The binder covered a surface of Sphingomonas DNA polymerase beta formed mainly by one helix, a neighbouring strand and the loop between them. All structures and binding effects described here were computed, not measured.

Target sequence, possibly a single domain: MAGAMRASASPPRPLEFLRAHGYFSPMTREEVLRRLKSFERPLRLEGIRALYLFGSVARGEAGPDSDVDLLFDLGDAPHFSLLDQADIQVRLSDALGLNVDFVPRSALRPRVRERVEPEMVRVF

Starting binder, a 66-residue minibinder: MFALDYYIEKIAKTDDNPKNLKVGIAQAKARAERAKRKGNIKSYYLWKFFYKLLRERERERERERQ

Computed backbone of the complex, before any changes:
């Protein structure tokens, strides 16, 4: 059975095989920062003044399923809506291949802010 | 996980007029359909979730105006 199954099926592409068996590394903190930086211009045009990374990726502790935790400062963007915020979150998640949390820094509760701000890394 | 509590709270407190809510509902629906066409299942369910929240808020605002 094994030989007959293999004879009738194409082998997976090398990249697909490496990904399926854990050989292809997830993005490092440095790669995440590099990719986020590439979004600076479009995000600024949409009203984002600053972007920060925190959490496990910022600490260098991320695994393959880790979230990318982002904070942003909103500039002069009177028409920026919750749907715009969620849309950016989706676009960043799609680009990184990871779940992205994208929330305004001003929305942090004081206790959370005290834990996050010392560890966060400015992307732009 | 995905900061959904944040969005639930913000939408529940929205004082937008009915026209703004209708625009948001239409946008959520359109974004869900786009995600469906692209096969992005996570995005599809996210935008459907926003659609339901905005529809619920719209109905609350309508009751408040009577």
């Amino acid at each position: 059975m094994a030989g007959a199954m293999r004879a009738s099926a194409s082998p997976p592409r090398p990249l697909e095989f490496l990904r399926a068996h854990g050989y292809f590394s997830p993005m490092t903190r440095e790669e995440v920062l590099r990719r986020l930086k590439s979004f600076e211009r479009p995000l600024r045009l949409e009203g984002i003044r600053a972007l920060y990374l925190f959490g496990s990726v910022a600490r260098g502790e991320a695994g393959p399923d880790s979230d990318v935790d982002l904070l942003f400062d909103l500039g002069d963007a009177p028409h920026f809506s919750l749907l715009d915020q969620a849309d950016i979150q989706v676009r960043l998640s799609d680009a990184l291949g990871l779940n992205v949390d994208f929330v305004p820094r001003s929305a942090l509760r004081p206790r959370v802010r005290e834990r996050v701000e010392p560890e966060m890394v400015r992307v732009f | 996980m995905f900061a959904l509590d944040y969005y639930i709270e913000k939408i529940a407190k929205t004082d937008d007029n009915p026209k703004n809510l209708k625009v948001g509902i239409a946008q959520a629906k359109a974004r869900a359909e786009r995600a469906k066409r692209k096969g992005n299942i996570k995005s599809y369910y996210l935008w459907k979730f926003f659609y339901k929240l905005l529809r619920e808020r719209e109905r609350e605002r309508e009751r408040e105006r009577q």

## Variant 1: Y7F

Y7F removed a hydroxyl from the binder's first helix. The starting design could not be placed reliably on the target, so Y7 had no assignable contacts. According to the prediction, Y7F made the binder worse at holding the target. The variant could not be placed either, leaving the decline unexplained, and the starting sequence remained the working design.

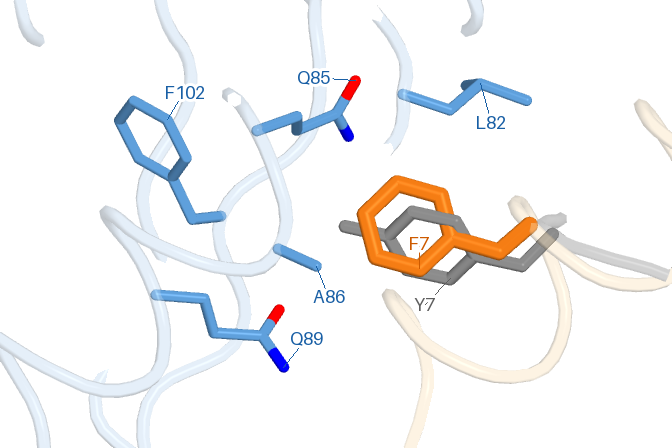
Y7F near target L82, Q85, A86 and Q89, with the old side chain gray, the new one orange and target residues blue. Throughout, dashed lines are the polar contacts of just the one model drawn; the discussion ignores those that don't recur across predictions.

## Variant 2: M1S

M1S replaced the binder's N-terminal methionine, which likewise had no assignable contacts. In silico, affinity improved greatly, and this variant became the working design. The binder now adopted a defined position, with S1 hydrogen-bonded to D101 on the target's strand. A short hydroxyl side chain probably suited this carboxylate better than a long nonpolar one.

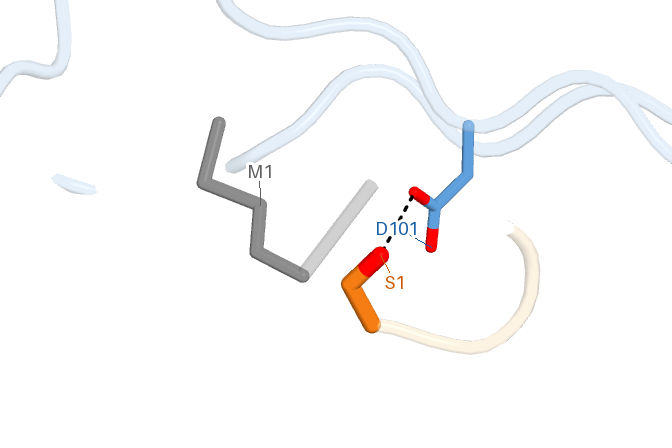
M1S beside target D101, with the earlier binder superimposed on the variant.

## Variant 3: F2E

F2E altered a first-helix residue that lay against target F54 and V103 and made a backbone hydrogen bond to D101. The predicted hold on the target became much looser, and F2 was kept. E2 retained the backbone bond but lost both nonpolar contacts, suggesting that the ring's fit against this hydrophobic patch was what mattered.

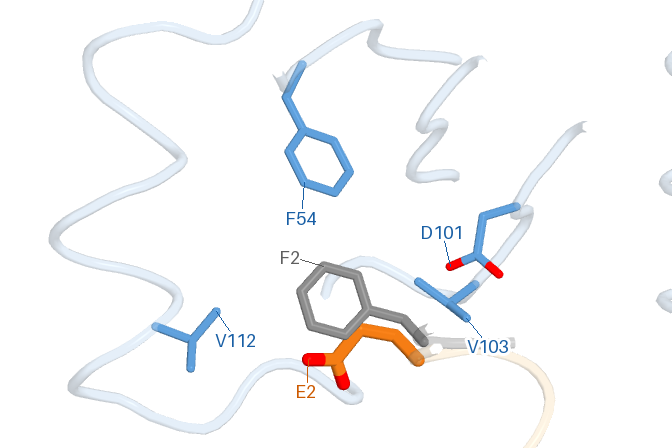
F2E with target F54, D101, V103 and V112.

## Variant 4: R31F

In the binder's second helix, R31 rested on target L83, hydrogen-bonded to its backbone and formed a salt bridge with D84. Once R31F was made, the modelled interaction was severely undermined, so the substitution was dropped. No reliable placement remained. Phenylalanine might have covered a leucine, but could supply neither of arginine's polar interactions.

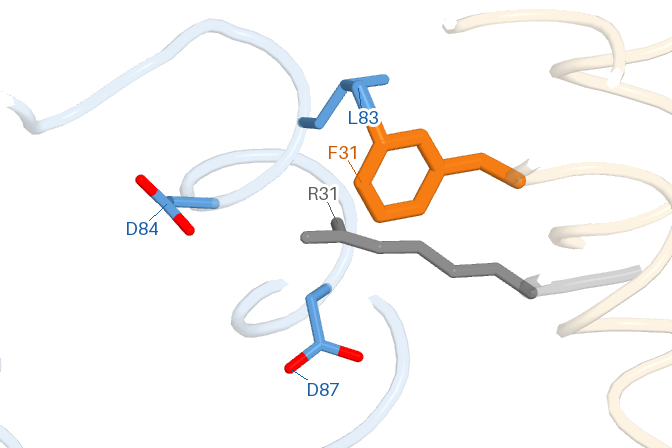
R31F with target L83, D84 and D87.

## Variant 5: K42R

K42R exchanged one basic residue for another in the binder's third helix, where K42 hydrogen-bonded to target N99. Predicted binding was essentially preserved, and the working design kept lysine. R42 maintained the bond and also lay against N99, an extra contact that apparently added little in this background.

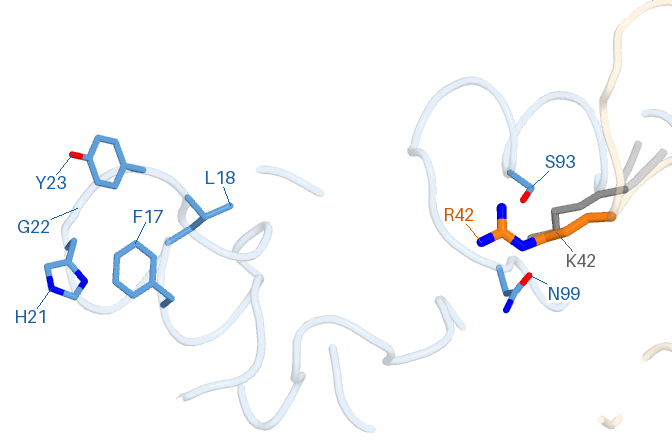
K42R with target S93, N99 and nearby residues including H21 and Y23.

## Variant 6: S43G

S43G removed a third-helix side chain that sat against target V90. The prediction made the binder better at holding the target, and S43G joined M1S in the working design. G43 only grazed V90. Although glycine usually destabilizes helices, it may have relieved crowding here or spared a hydroxyl from an unfavourable nonpolar setting.

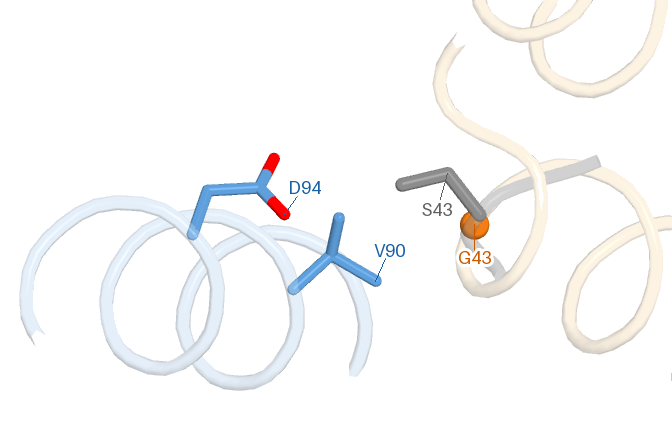
S43G with target V90 and D94.

## Variant 7: R31N

R31N put a shorter, neutral polar residue in place of the arginine that engaged target L83 and D84. Computed affinity declined sharply relative to the working design, which kept R31. The variant had no dependable binding position. Together with R31F, this suggested a need for arginine's reach and charge, since polarity alone did not suffice.

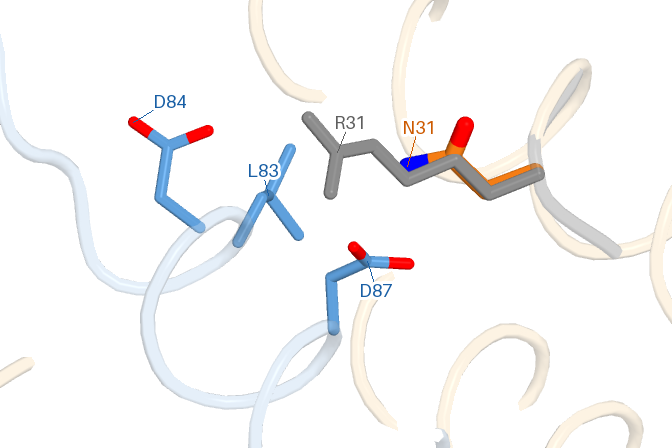
R31N with target L83, D84 and D87, superimposed on the earlier design's pose.

## Variant 8: Y7V

Y7V replaced a binder tyrosine that now lay across target Q85 and A86 and hydrogen-bonded to Q89. The modelled grip was far looser, and Y7 stayed. The complex could no longer be modelled with confidence. Valine was probably too short to cover this stretch of the target helix, and it had no hydroxyl for Q89.

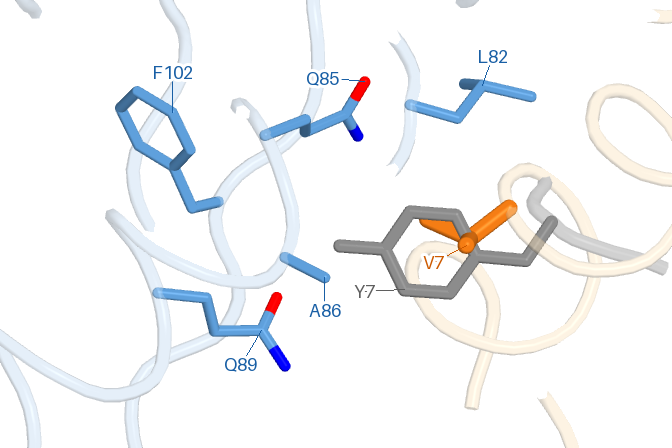
Y7V with target L82, Q85, A86 and Q89.

## Variant 9: Y6E

Binder Y6, in the first helix, bridged target L82, Q85, P104 and A107. With Y6E, the predicted interaction was greatly weakened, and the substitution was discarded. The binder lost its defined position. A smaller, charged side chain was presumably a poor replacement for a broad ring in these mostly nonpolar surroundings.

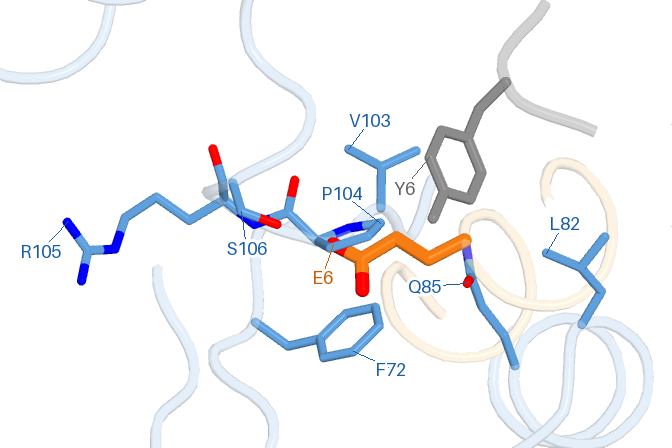
Y6E with target L82, Q85, V103 and P104, superimposed on the earlier design's pose.

## Variant 10: K10F

K10F changed a first-helix lysine that leaned on target L82. Predicted binding was greatly diminished, and K10 was retained. The variant could not be placed reliably, which the single original contact did not explain. Lysine's flexible chain may have covered L82 in a way that a rigid ring could not.

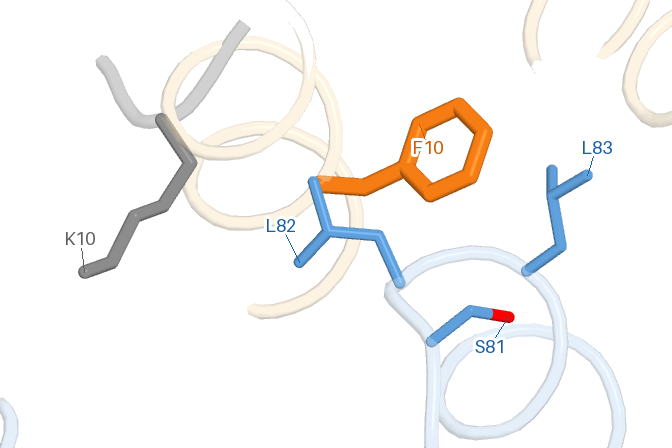
K10F with target S81, L82 and L83, superimposed on the earlier design's pose.

## Variant 11: Y7L

Y7L put leucine in place of the binder tyrosine touching target Q85, A86 and Q89. According to the prediction, it made the binder much worse at holding the target, so Y7 again stayed. No trustworthy placement emerged. All three replacements lacked the hydroxyl, consistent with a role for the Q89 bond, although valine and leucine also removed the ring and phenylalanine was tested only in the starting design.

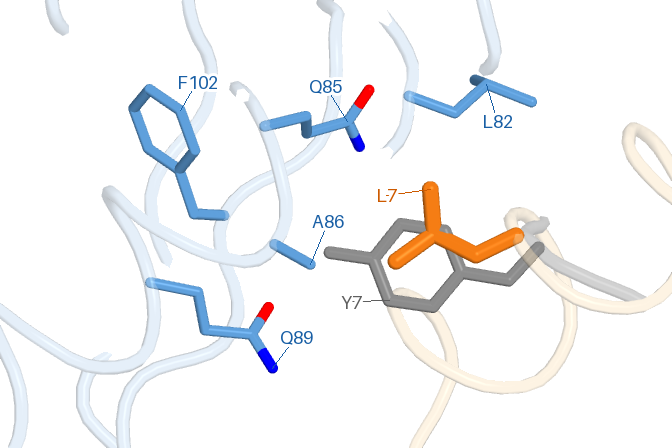
Y7L with target L82, Q85, A86 and Q89.

## Variant 12: L46I

L46I altered a third-helix residue in only marginal contact with target A86, Q89 and V90. In silico, affinity declined, and the working design kept leucine. I46 made firmer contact with V90, so the contacts did not account for the result. Branching nearer the backbone may have suited the helix or the available space less well.

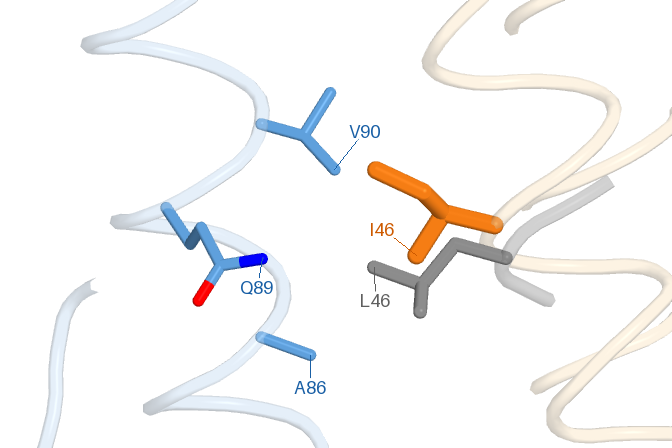
L46I with target A86, Q89 and V90.

## Variant 13: S1Q

S1Q lengthened the binder's N-terminal residue, which hydrogen-bonded to target D101. The predicted hold became looser, and serine was retained. Q1 merely brushed D101 and made no hydrogen bond. With methionine also disfavoured, the position appeared to need a polar group held close to the backbone.

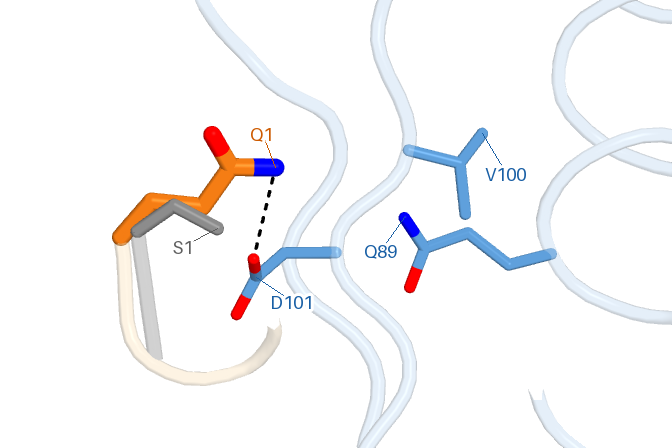
S1Q with target Q89, V100 and D101.

## Variant 14: K42R

K42R was tried again, now beside G43, with binder K42 still hydrogen-bonded to target N99. Once it was made, the modelled interaction was strengthened, and R42 entered the working design. Arginine kept the N99 bond, added one to the target's G97 backbone and lay along L98 and N99.

Elsewhere, binder A3 gained contact with target D101, and binder L46 with target Q89. Binder N40 traded its hydrogen bond to target D94 for a packing contact, and binder R31 lost its packing against target L83. Because only S43G distinguished this background from that of variant 5, glycine may have let arginine settle further along the target loop.

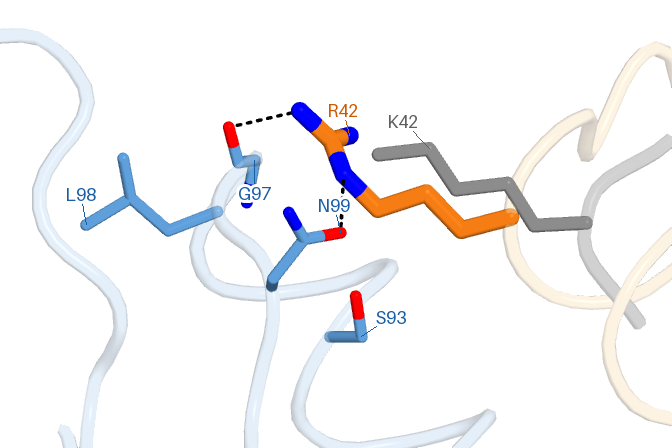
K42R with target S93, G97, L98 and N99.

## Variant 15: N40D

N40D charged a binder loop residue that rested against target D94. Predicted binding was strongly diminished, and N40 was kept. D40 placed a negative charge close to that of D94, and binder R42 lost its G97 bond and its packing along target L98 and N99. Repulsion probably shifted this end of the interface, outweighing contacts gained by binder R31 with target L83 and binder L46 with target A86.

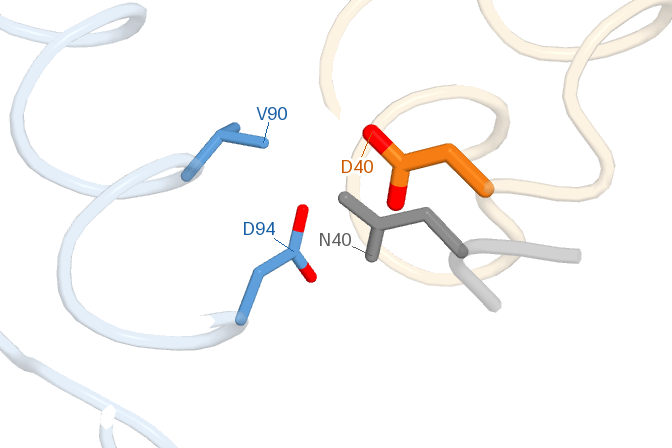
N40D with target V90 and D94.

## Variant 16: R42T

R42T shortened the binder side chain that engaged target G97, L98 and N99. The prediction made the binder worse at holding the target, and arginine stayed. T42 lost all of these interactions and only skimmed target S93. It was apparently too short for a loop that both lysine and arginine had reached.

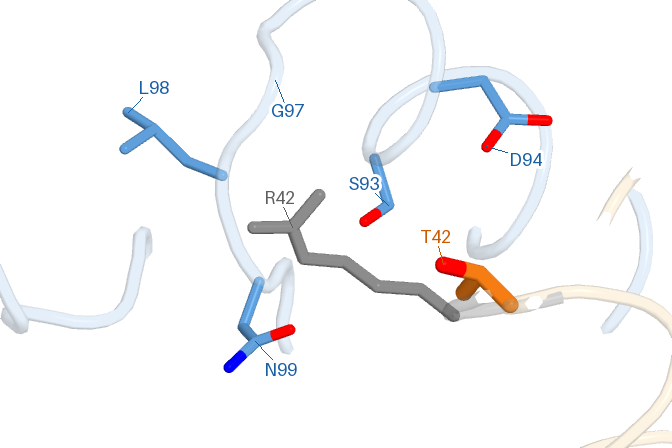
R42T with target S93, D94, G97, L98 and N99.

## Variant 17: G43I

G43I introduced a branched side chain where binder glycine made slight contact with target V90. Computed affinity fell far below that of the working design, which kept G43. The binder no longer had a credible position. The order of glycine, then serine, then isoleucine suggested that there was little room opposite V90.

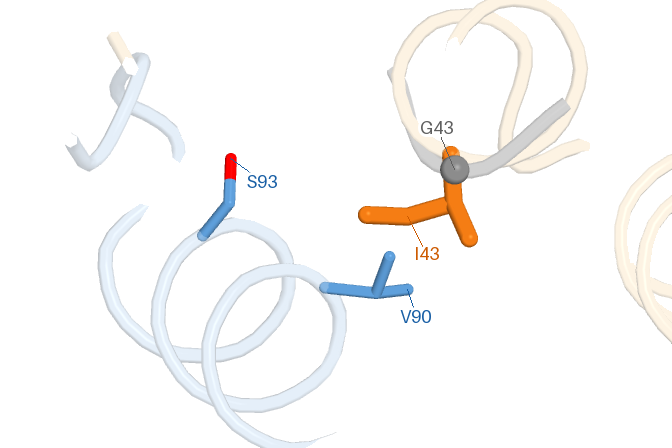
G43I with target V90 and S93, superimposed on the earlier design's pose.

## Final design

The best design carried M1S + K42R + S43G. Its predicted binding was far better than that of the start, and its interface was modelled with confidence.

Final sequence: SFALDYYIEKIAKTDDNPKNLKVGIAQAKARAERAKRKGNIRGYYLWKFFYKLLRERERERERERQ

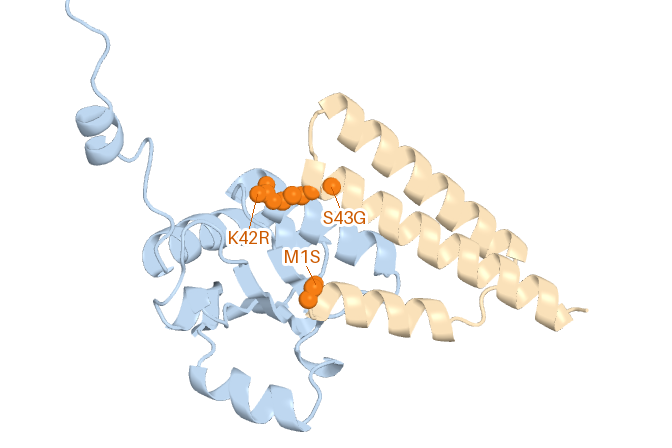
The final complex, with the target pale blue, the binder pale orange and the substituted positions as orange spheres.

## What the predictions favoured

At the target's strand, the predictions favoured a short hydrogen-bonding residue at binder position 1 for D101, and phenylalanine at position 2 against target F54, V103 and V112. Along the target's helix, they favoured tyrosines at binder positions 6 and 7, the latter bonding to target Q89, with lysine at 10 and leucine at 46. Binder Q27, W47 and F50 also covered this helix, around target L83, but were never varied.

Long basic side chains were preferred at two sites. Binder R31 bonded to the target's L83 backbone and paired with an aspartate, D84 earlier and D87 in the final model. Binder R42 engaged the target's G97–N99 loop, improving on lysine only with glycine at position 43.

The predictions argued against acidic replacements for binder F2 and Y6, aliphatic replacements for Y7, phenylalanine at 10 or 31, and short side chains at 31 or 42. They also disfavoured a negative charge facing target D94 and bulk opposite target V90.